# Nanobody mutations against a phage DUF4157 protein

The site on this DUF4157 domain-containing protein, from an unclassified Caudoviricetes phage, poses a mixed chemical problem. A nanobody has to meet the hydrogen-bonding backbone of a strand, nonpolar side chains and charges of both signs, all close together.

Target sequence, possibly one domain of the protein: MVIWESFARLLAKKVLGLLAREYMEYEGEKVEILFVRRLIPGWAWAQTWGRVILVRADHGDENSLNFLLRHEVVHVRQWKKYGFFFPFAYLFSSVKAFLSGKHPYYDNEFEAEAYKRG

Starting nanobody: QVQLVESGGGLVQPGGSLRLSCAASGFSDPISYMGWYRQAPGKQRELVARFSVVRPPKYADSVKGRFTISGDNAKNTVYLQMNSLKPEDTAVYYCNAITYDEDRPGEEYDYWGQGTQVTVSS

Here is the predicted structure of the unmutated complex.
Amino acid sequence: MVIWESFARLLAKKVLGLLAREYMEYEGEKVEILFVRRLIPGWAWAQTWGRVILVRADHGDENSLNFLLRHEVVHVRQWKKYGFFFPFAYLFSSVKAFLSGKHPYYDNEFEAEAYKRG
Amino acid sequence: QVQLVESGGGLVQPGGSLRLSCAASGFSDPISYMGWYRQAPGKQRELVARFSVVRPPKYADSVKGRFTISGDNAKNTVYLQMNSLKPEDTAVYYCNAITYDEDRPGEEYDYWGQGTQVTVSS
Repeated sequence: MVIWESFARLLAKKVLGLLAREYMEYEGEKVEILFVRRLIPGWAWAQTWGRVILVRADHGDENSLNFLLRHEVVHVRQWKKYGFFFPFAYLFSSVKAFLSGKHPYYDNEFEAEAYKRG
Repeated sequence: QVQLVESGGGLVQPGGSLRLSCAASGFSDPISYMGWYRQAPGKQRELVARFSVVRPPKYADSVKGRFTISGDNAKNTVYLQMNSLKPEDTAVYYCNAITYDEDRPGEEYDYWGQGTQVTVSS
């Protein structure tokens, strides 16, 4: 997952408009938060790459940030479980949901877990 | 090389105003926080105001309502507007910048300017 974290940092610096970096411990997880001008896709507010969490700078106040981090820290734990292979596991879950006639995001097992436990 | 250059200090009468500026240059990482500390003779350096583009600004209680911090992200510059100045505000004001290194997770790096004197006296 270190390679994916490095990719996320590079993407933030070169494409997403990196504005600020912070380190924190959130619900027992040590995370790196990168505040960016935009995300890909453009409707996303936050995105997790290993222990690196990308957050849009216009996320709102501290309550909005906390709401986003509760969701994303579940993804940090999923990343720790699957390591380098998490993106492939995530994609497989989305494809499985789609082929079953379900929503590829909301019925993705990793997103469902993040909404339930976040 | 990393530089923080303060300007705008000086001598002012009580009730007067000053605007401090701090321009940052040479940083390769984003500056997560910029702010102002002050130190009067014989006293500890204390936070005056902290600016962030992603979080609300923070002020010392003693300056709240009188001082306003703002930033110009395009110029990597922060400003401290000091109104209703009191003799107690007399100090050397230091610009501070905080960065986090991607290669050393969890480590916070502080950078300091040389300081600018603010004197509030009749």

All structures and binding changes here are a computational model's predictions, not observations. Numbering is sequential along each chain rather than by an antibody scheme. Every mutation is in the nanobody and is judged against the parent, the best design at that point.

## Trial 1: D29E

D29E is predicted to be harmless but no improvement, so the parent stays. This CDR1 position forms a salt bridge with target R21 as either aspartate or glutamate, suggesting that the pairing tolerates an extra methylene.

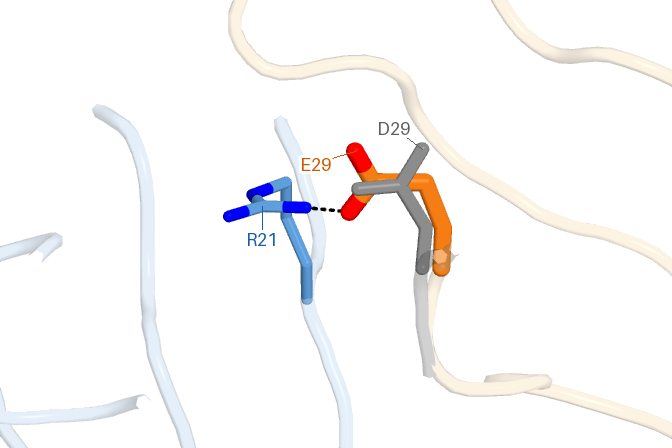
D29E beside target R21, with the old side chain gray, the new one orange and target residues blue. These views use one predicted model apiece and draw its polar contacts as dashes; some don't hold up in repeat predictions, and the text doesn't count them.

## Trial 2: V54I and E102L

V54I with E102L is predicted to be very harmful. In the parent, V54 in CDR2 rests against target A20, F35 and A57, while E102 in CDR3 touches target R9 and forms salt bridges with K13 and R21. The variant has no reliable bound structure. Leucine cannot pair with those charges, a plausible cause, though the larger isoleucine may contribute.

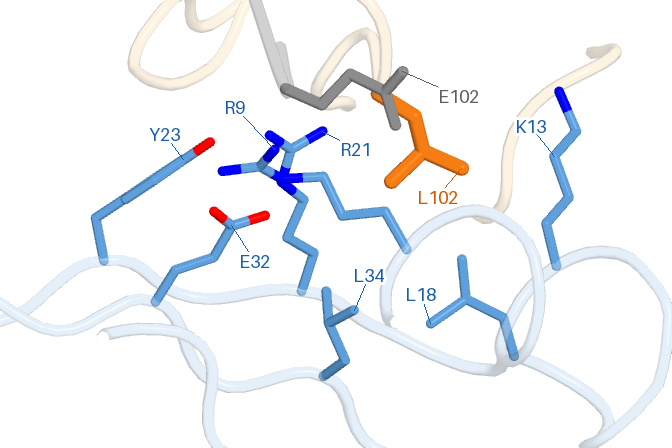
E102L near target R9, K13 and R21.

## Trial 3: R55T and Y100N

The calculation strongly disfavors R55T with Y100N. R55 in CDR2 forms salt bridges with target E22 and E62. Y100 in CDR3 lies along target R21, E22 and Y23, its backbone hydrogen-bonded to R21. The variant cannot be placed with confidence, and losing either the long cation or the broad ring could be responsible.

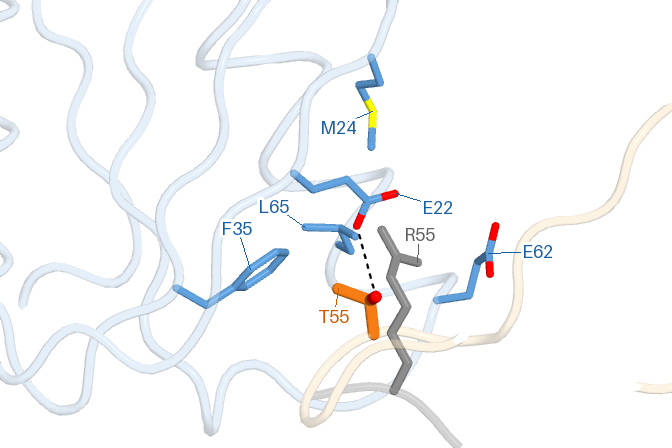
R55T near target E22, F35, E62 and L65.

## Trial 4: S32K and Y33F

Combining S32K and Y33F in CDR1 is predicted to be very harmful. S32 hydrogen-bonds to the backbone of target R21, and Y33 both touches and hydrogen-bonds to target E22. No dependable complex emerges. Lysine may be too long for serine's place, and phenylalanine lacks tyrosine's hydroxyl.

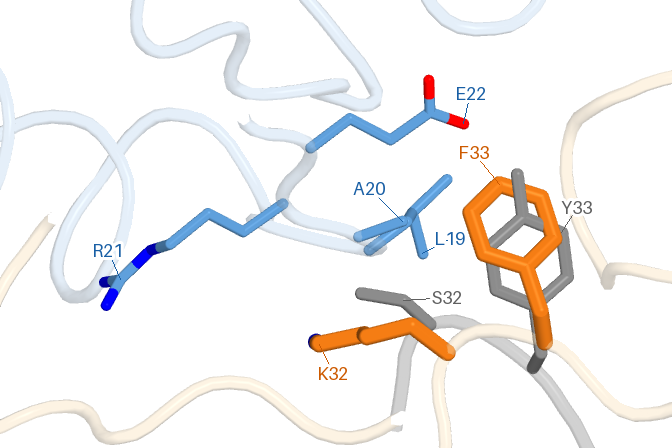
S32K and Y33F beside target L19 through E22.

## Trial 5: P30I and E102R

P30I with E102R is heavily disfavored by the calculation. P30 in CDR1 nestles against target L18, L19 and A20, but the variant's binding mode is uncertain. Arginine at 102 would face the target's positive R9, K13 and R21, so repulsion is a reasonable suspect. The isoleucine's own effect is unknown.

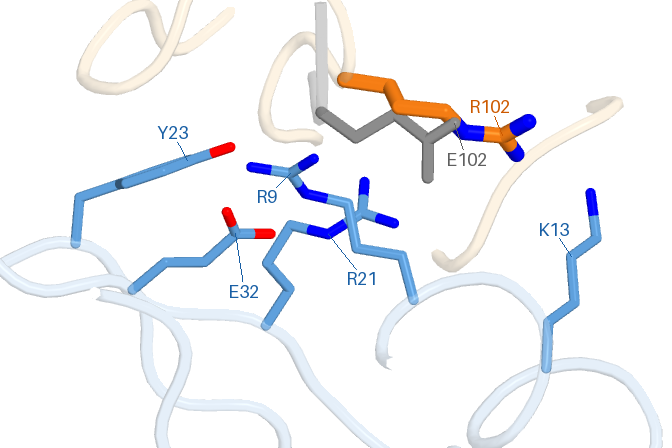
E102R near target R9, K13 and R21.

## Trial 6: P30Y and V54P

Together, P30Y and V54P are predicted to do great harm. Both original residues make nonpolar contacts around target A20, and the variant finds no convincing placement. Tyrosine adds considerable bulk, while proline may distort CDR2.

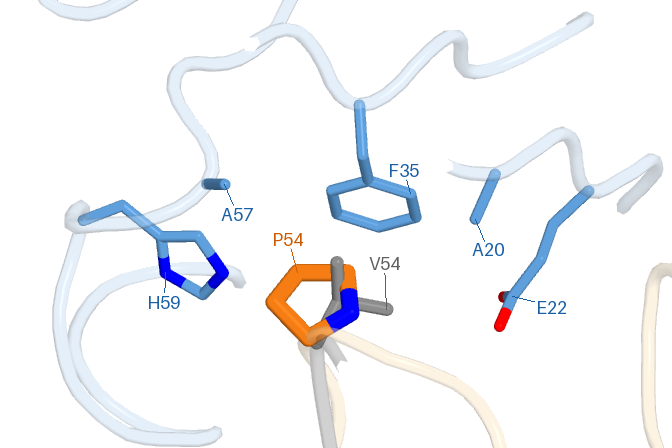
V54P near target A20, F35 and A57.

## Trial 7: Y100L and D101Y

The calculation strongly disfavors Y100L with D101Y. In the parent, the backbones of these CDR3 residues hydrogen-bond to target R21 and Y23, respectively. The variant's position is unresolved. Such bonds need no particular side chain, but removing one ring and adding another next door may disturb their alignment.

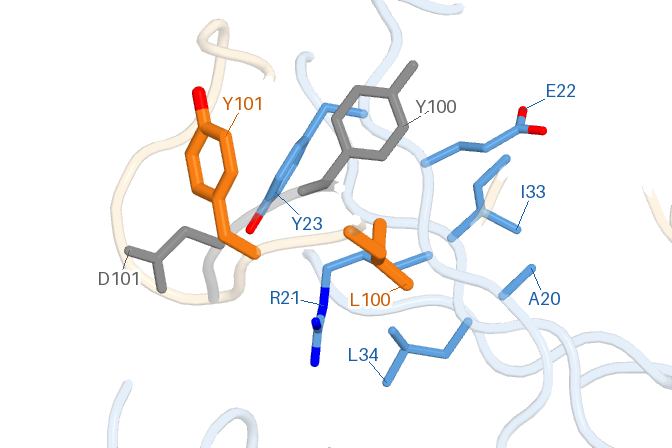
Y100L and D101Y, laid onto the parent's pose, near target R21, E22 and Y23.

## Trial 8: I31T and S32N

I31T with S32N is predicted to be very harmful. In CDR1, I31 only grazes target L19, whereas S32 bonds to the backbone of target R21. Again there is no trustworthy complex. Both larger replacements for S32 have fared badly, hinting at limited room, although neither is tested alone.

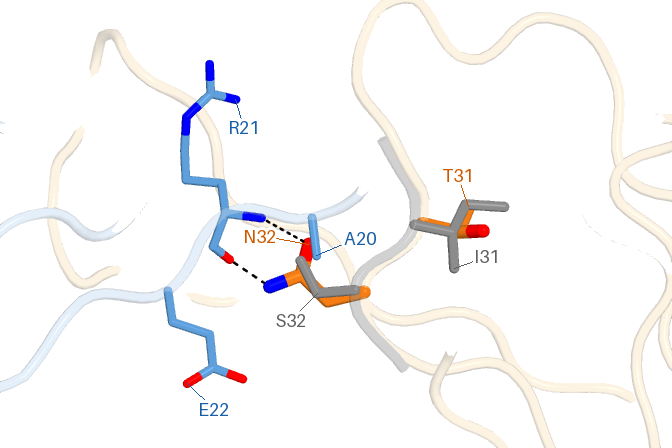
I31T and S32N near target A20, R21 and E22.

## Trial 9: P105V

P105V is predicted to be harmful, and the starting design remains the parent. Both proline and valine at this CDR3 position lean on target Y23, so the contacts do not explain the loss. Proline may help hold the loop's shape.

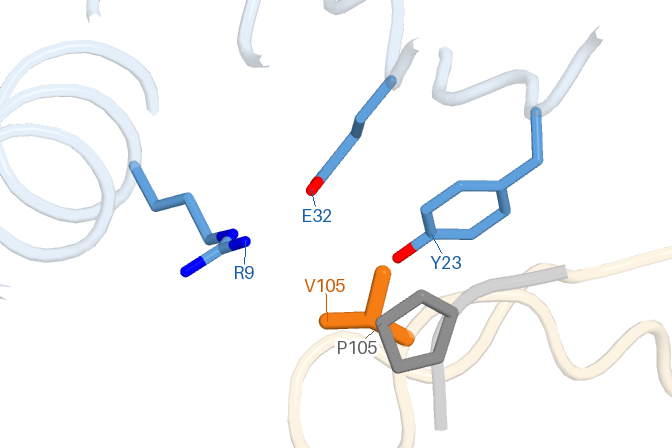
P105V near target R9, Y23 and E32.

## Trial 10: P30Y

On its own, P30Y is strongly disfavored by the calculation. Proline's fit against target L18, L19 and A20 gives way to an uncertain binding mode, probably because tyrosine is too large here. This mutation could account for trial 6, leaving the effect of V54P unknown.

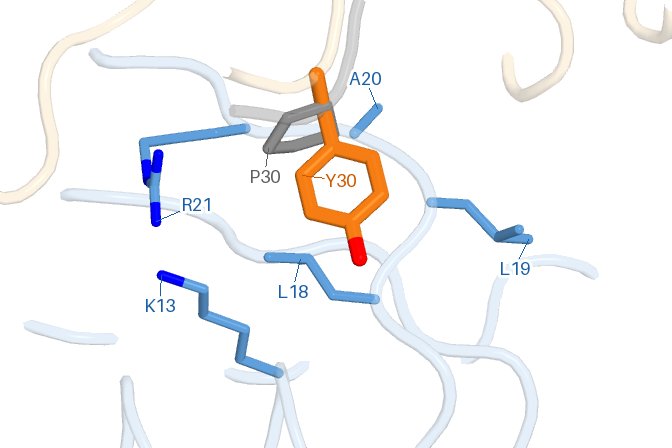
P30Y beside target L18, L19 and A20.

## Trial 11: D101P and D110H

D101P with D110H is predicted to be helpful, and this variant becomes the parent. P101 keeps the backbone hydrogen bond to target Y23, and nanobody E102 now also lies against target R21. Position 110, also in CDR3, makes no lasting target contact before or after. Proline may stiffen the loop in a suitable shape, but the gain belongs to the pair.

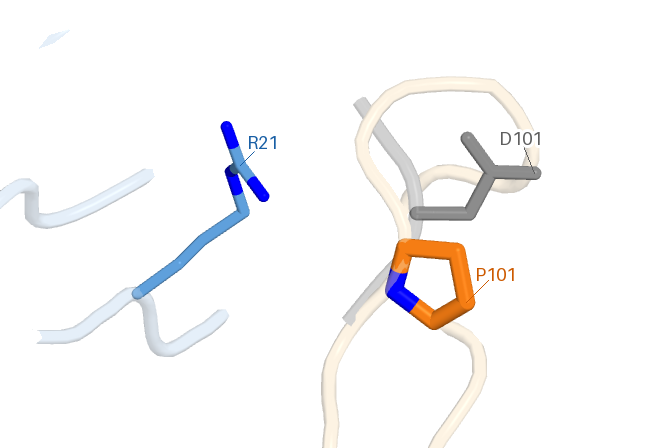
D101P near target R21.

## Trial 12: P30A and Y100W

The calculation strongly disfavors P30A with Y100W. P30 sits against target L18 and A20 in this parent, whereas alanine only brushes L19 and A20. W100 keeps tyrosine's contacts, but neighboring P101 loses its backbone bond to target Y23. Alanine may underfill its spot, and the larger ring may displace CDR3.

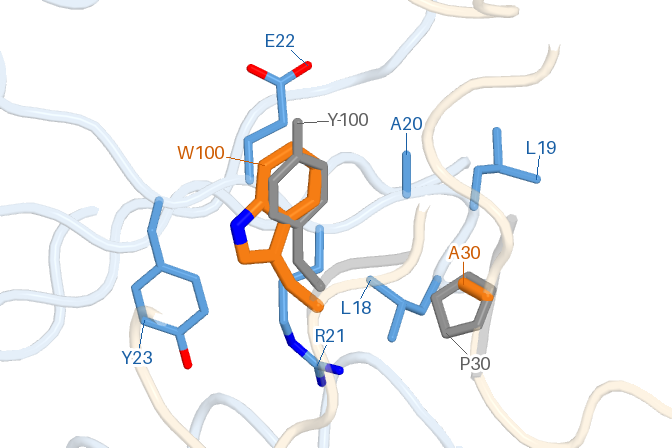
P30A and Y100W along target L18 through Y23.

## Trial 13: I31L and Y100H

I31L with Y100H is predicted to be harmful. Leucine, like isoleucine, only skims target L19. H100 retains tyrosine's contacts and adds a hydrogen bond to the backbone of target R21, while nanobody V54 gains contact with target L19. These additions do not explain the decline, and the parent stays.

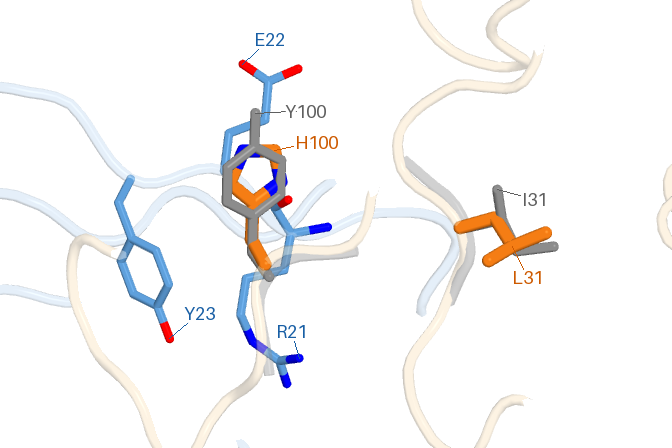
I31L and Y100H, with target R21, E22 and Y23.

## Trial 14: P30V

P30V is favored by the calculation and is carried forward. Valine reaches target L19 as well as the L18 and A20 that proline touches, and nanobody V54 regains contact with target A20. A compact, branched side chain seems to fill this nonpolar patch without tyrosine's bulk.

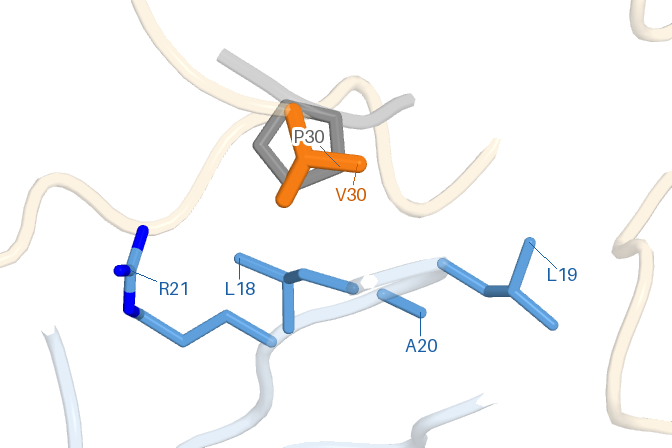
P30V beside target L18, L19 and A20.

## Trial 15: P57I and Y109D

P57I with Y109D is predicted to be helpful, giving a new parent. Neither CDR2 position 57 nor CDR3 position 109 steadily touches the target, before or after. Nanobody R55 gains contact with target F35 and L65, and nanobody P56 with target E62, while V54 loses target A20. CDR2 may be settling differently, but neither mutation is isolated.

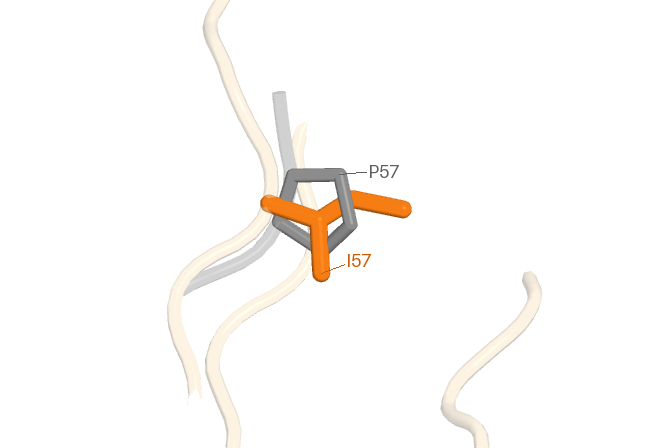
P57I, with no target residue close enough to draw.

## Trial 16: Y100F and G106V

The calculation disfavors Y100F with G106V, so the parent is retained. F100 keeps tyrosine's backbone bond and its contacts along target R21 to Y23. Position 106 in CDR3 only grazes target Y23 either way. The contacts leave the loss unexplained, though the missing hydroxyl or glycine's lost flexibility could matter.

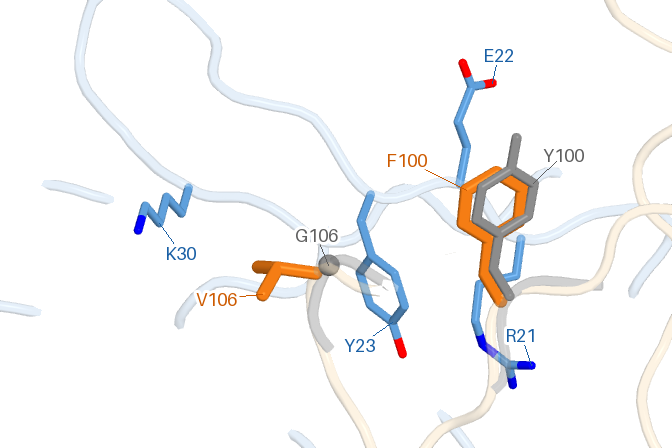
Y100F and G106V near target R21, E22 and Y23.

## The resulting design

The best design comes from trial 15 and carries P30V, P57I, D101P, Y109D and D110H. The calculation favors it by a wide margin over the start and models its interface with confidence.

Final nanobody: QVQLVESGGGLVQPGGSLRLSCAASGFSDVISYMGWYRQAPGKQRELVARFSVVRPIKYADSVKGRFTISGDNAKNTVYLQMNSLKPEDTAVYYCNAITYPEDRPGEEDHYWGQGTQVTVSS

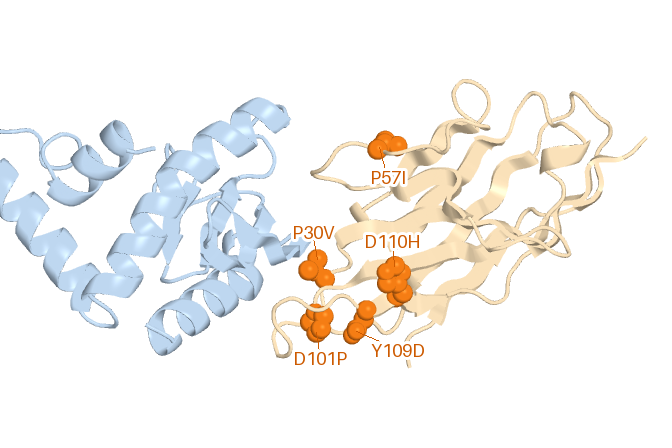
The final complex, with the target pale blue, the nanobody pale orange and side chains that differ from the start as orange spheres.

## What this target wants

The predictions favor a binder that grips the target strand from R21 to Y23, using hydrogen bonds from S32, Y33 and the backbones of Y100 and P101. Tyrosine remains the choice at 100, although every alternative comes with a second mutation. Position 30 suits a compact nonpolar side chain, valine over proline, against target L18 to A20. V54 covers target F35 and A57, and proline is preferred to valine at 105, beside target Y23.

The favored design also matches charges, with E102 facing target K13 and R21, and R55 facing target E22 and E62. Either acid serves at 29 in the starting design. The paired changes D101P with D110H and P57I with Y109D are worth keeping, even though only position 101 steadily touches the target.

The clearest thing to avoid is a bulky tyrosine at 30. On the weaker evidence of paired mutations, the predictions also argue against alanine there, enlarging S32, dropping the hydroxyl of Y33, and removing or reversing the charge at 102 or removing it at 55.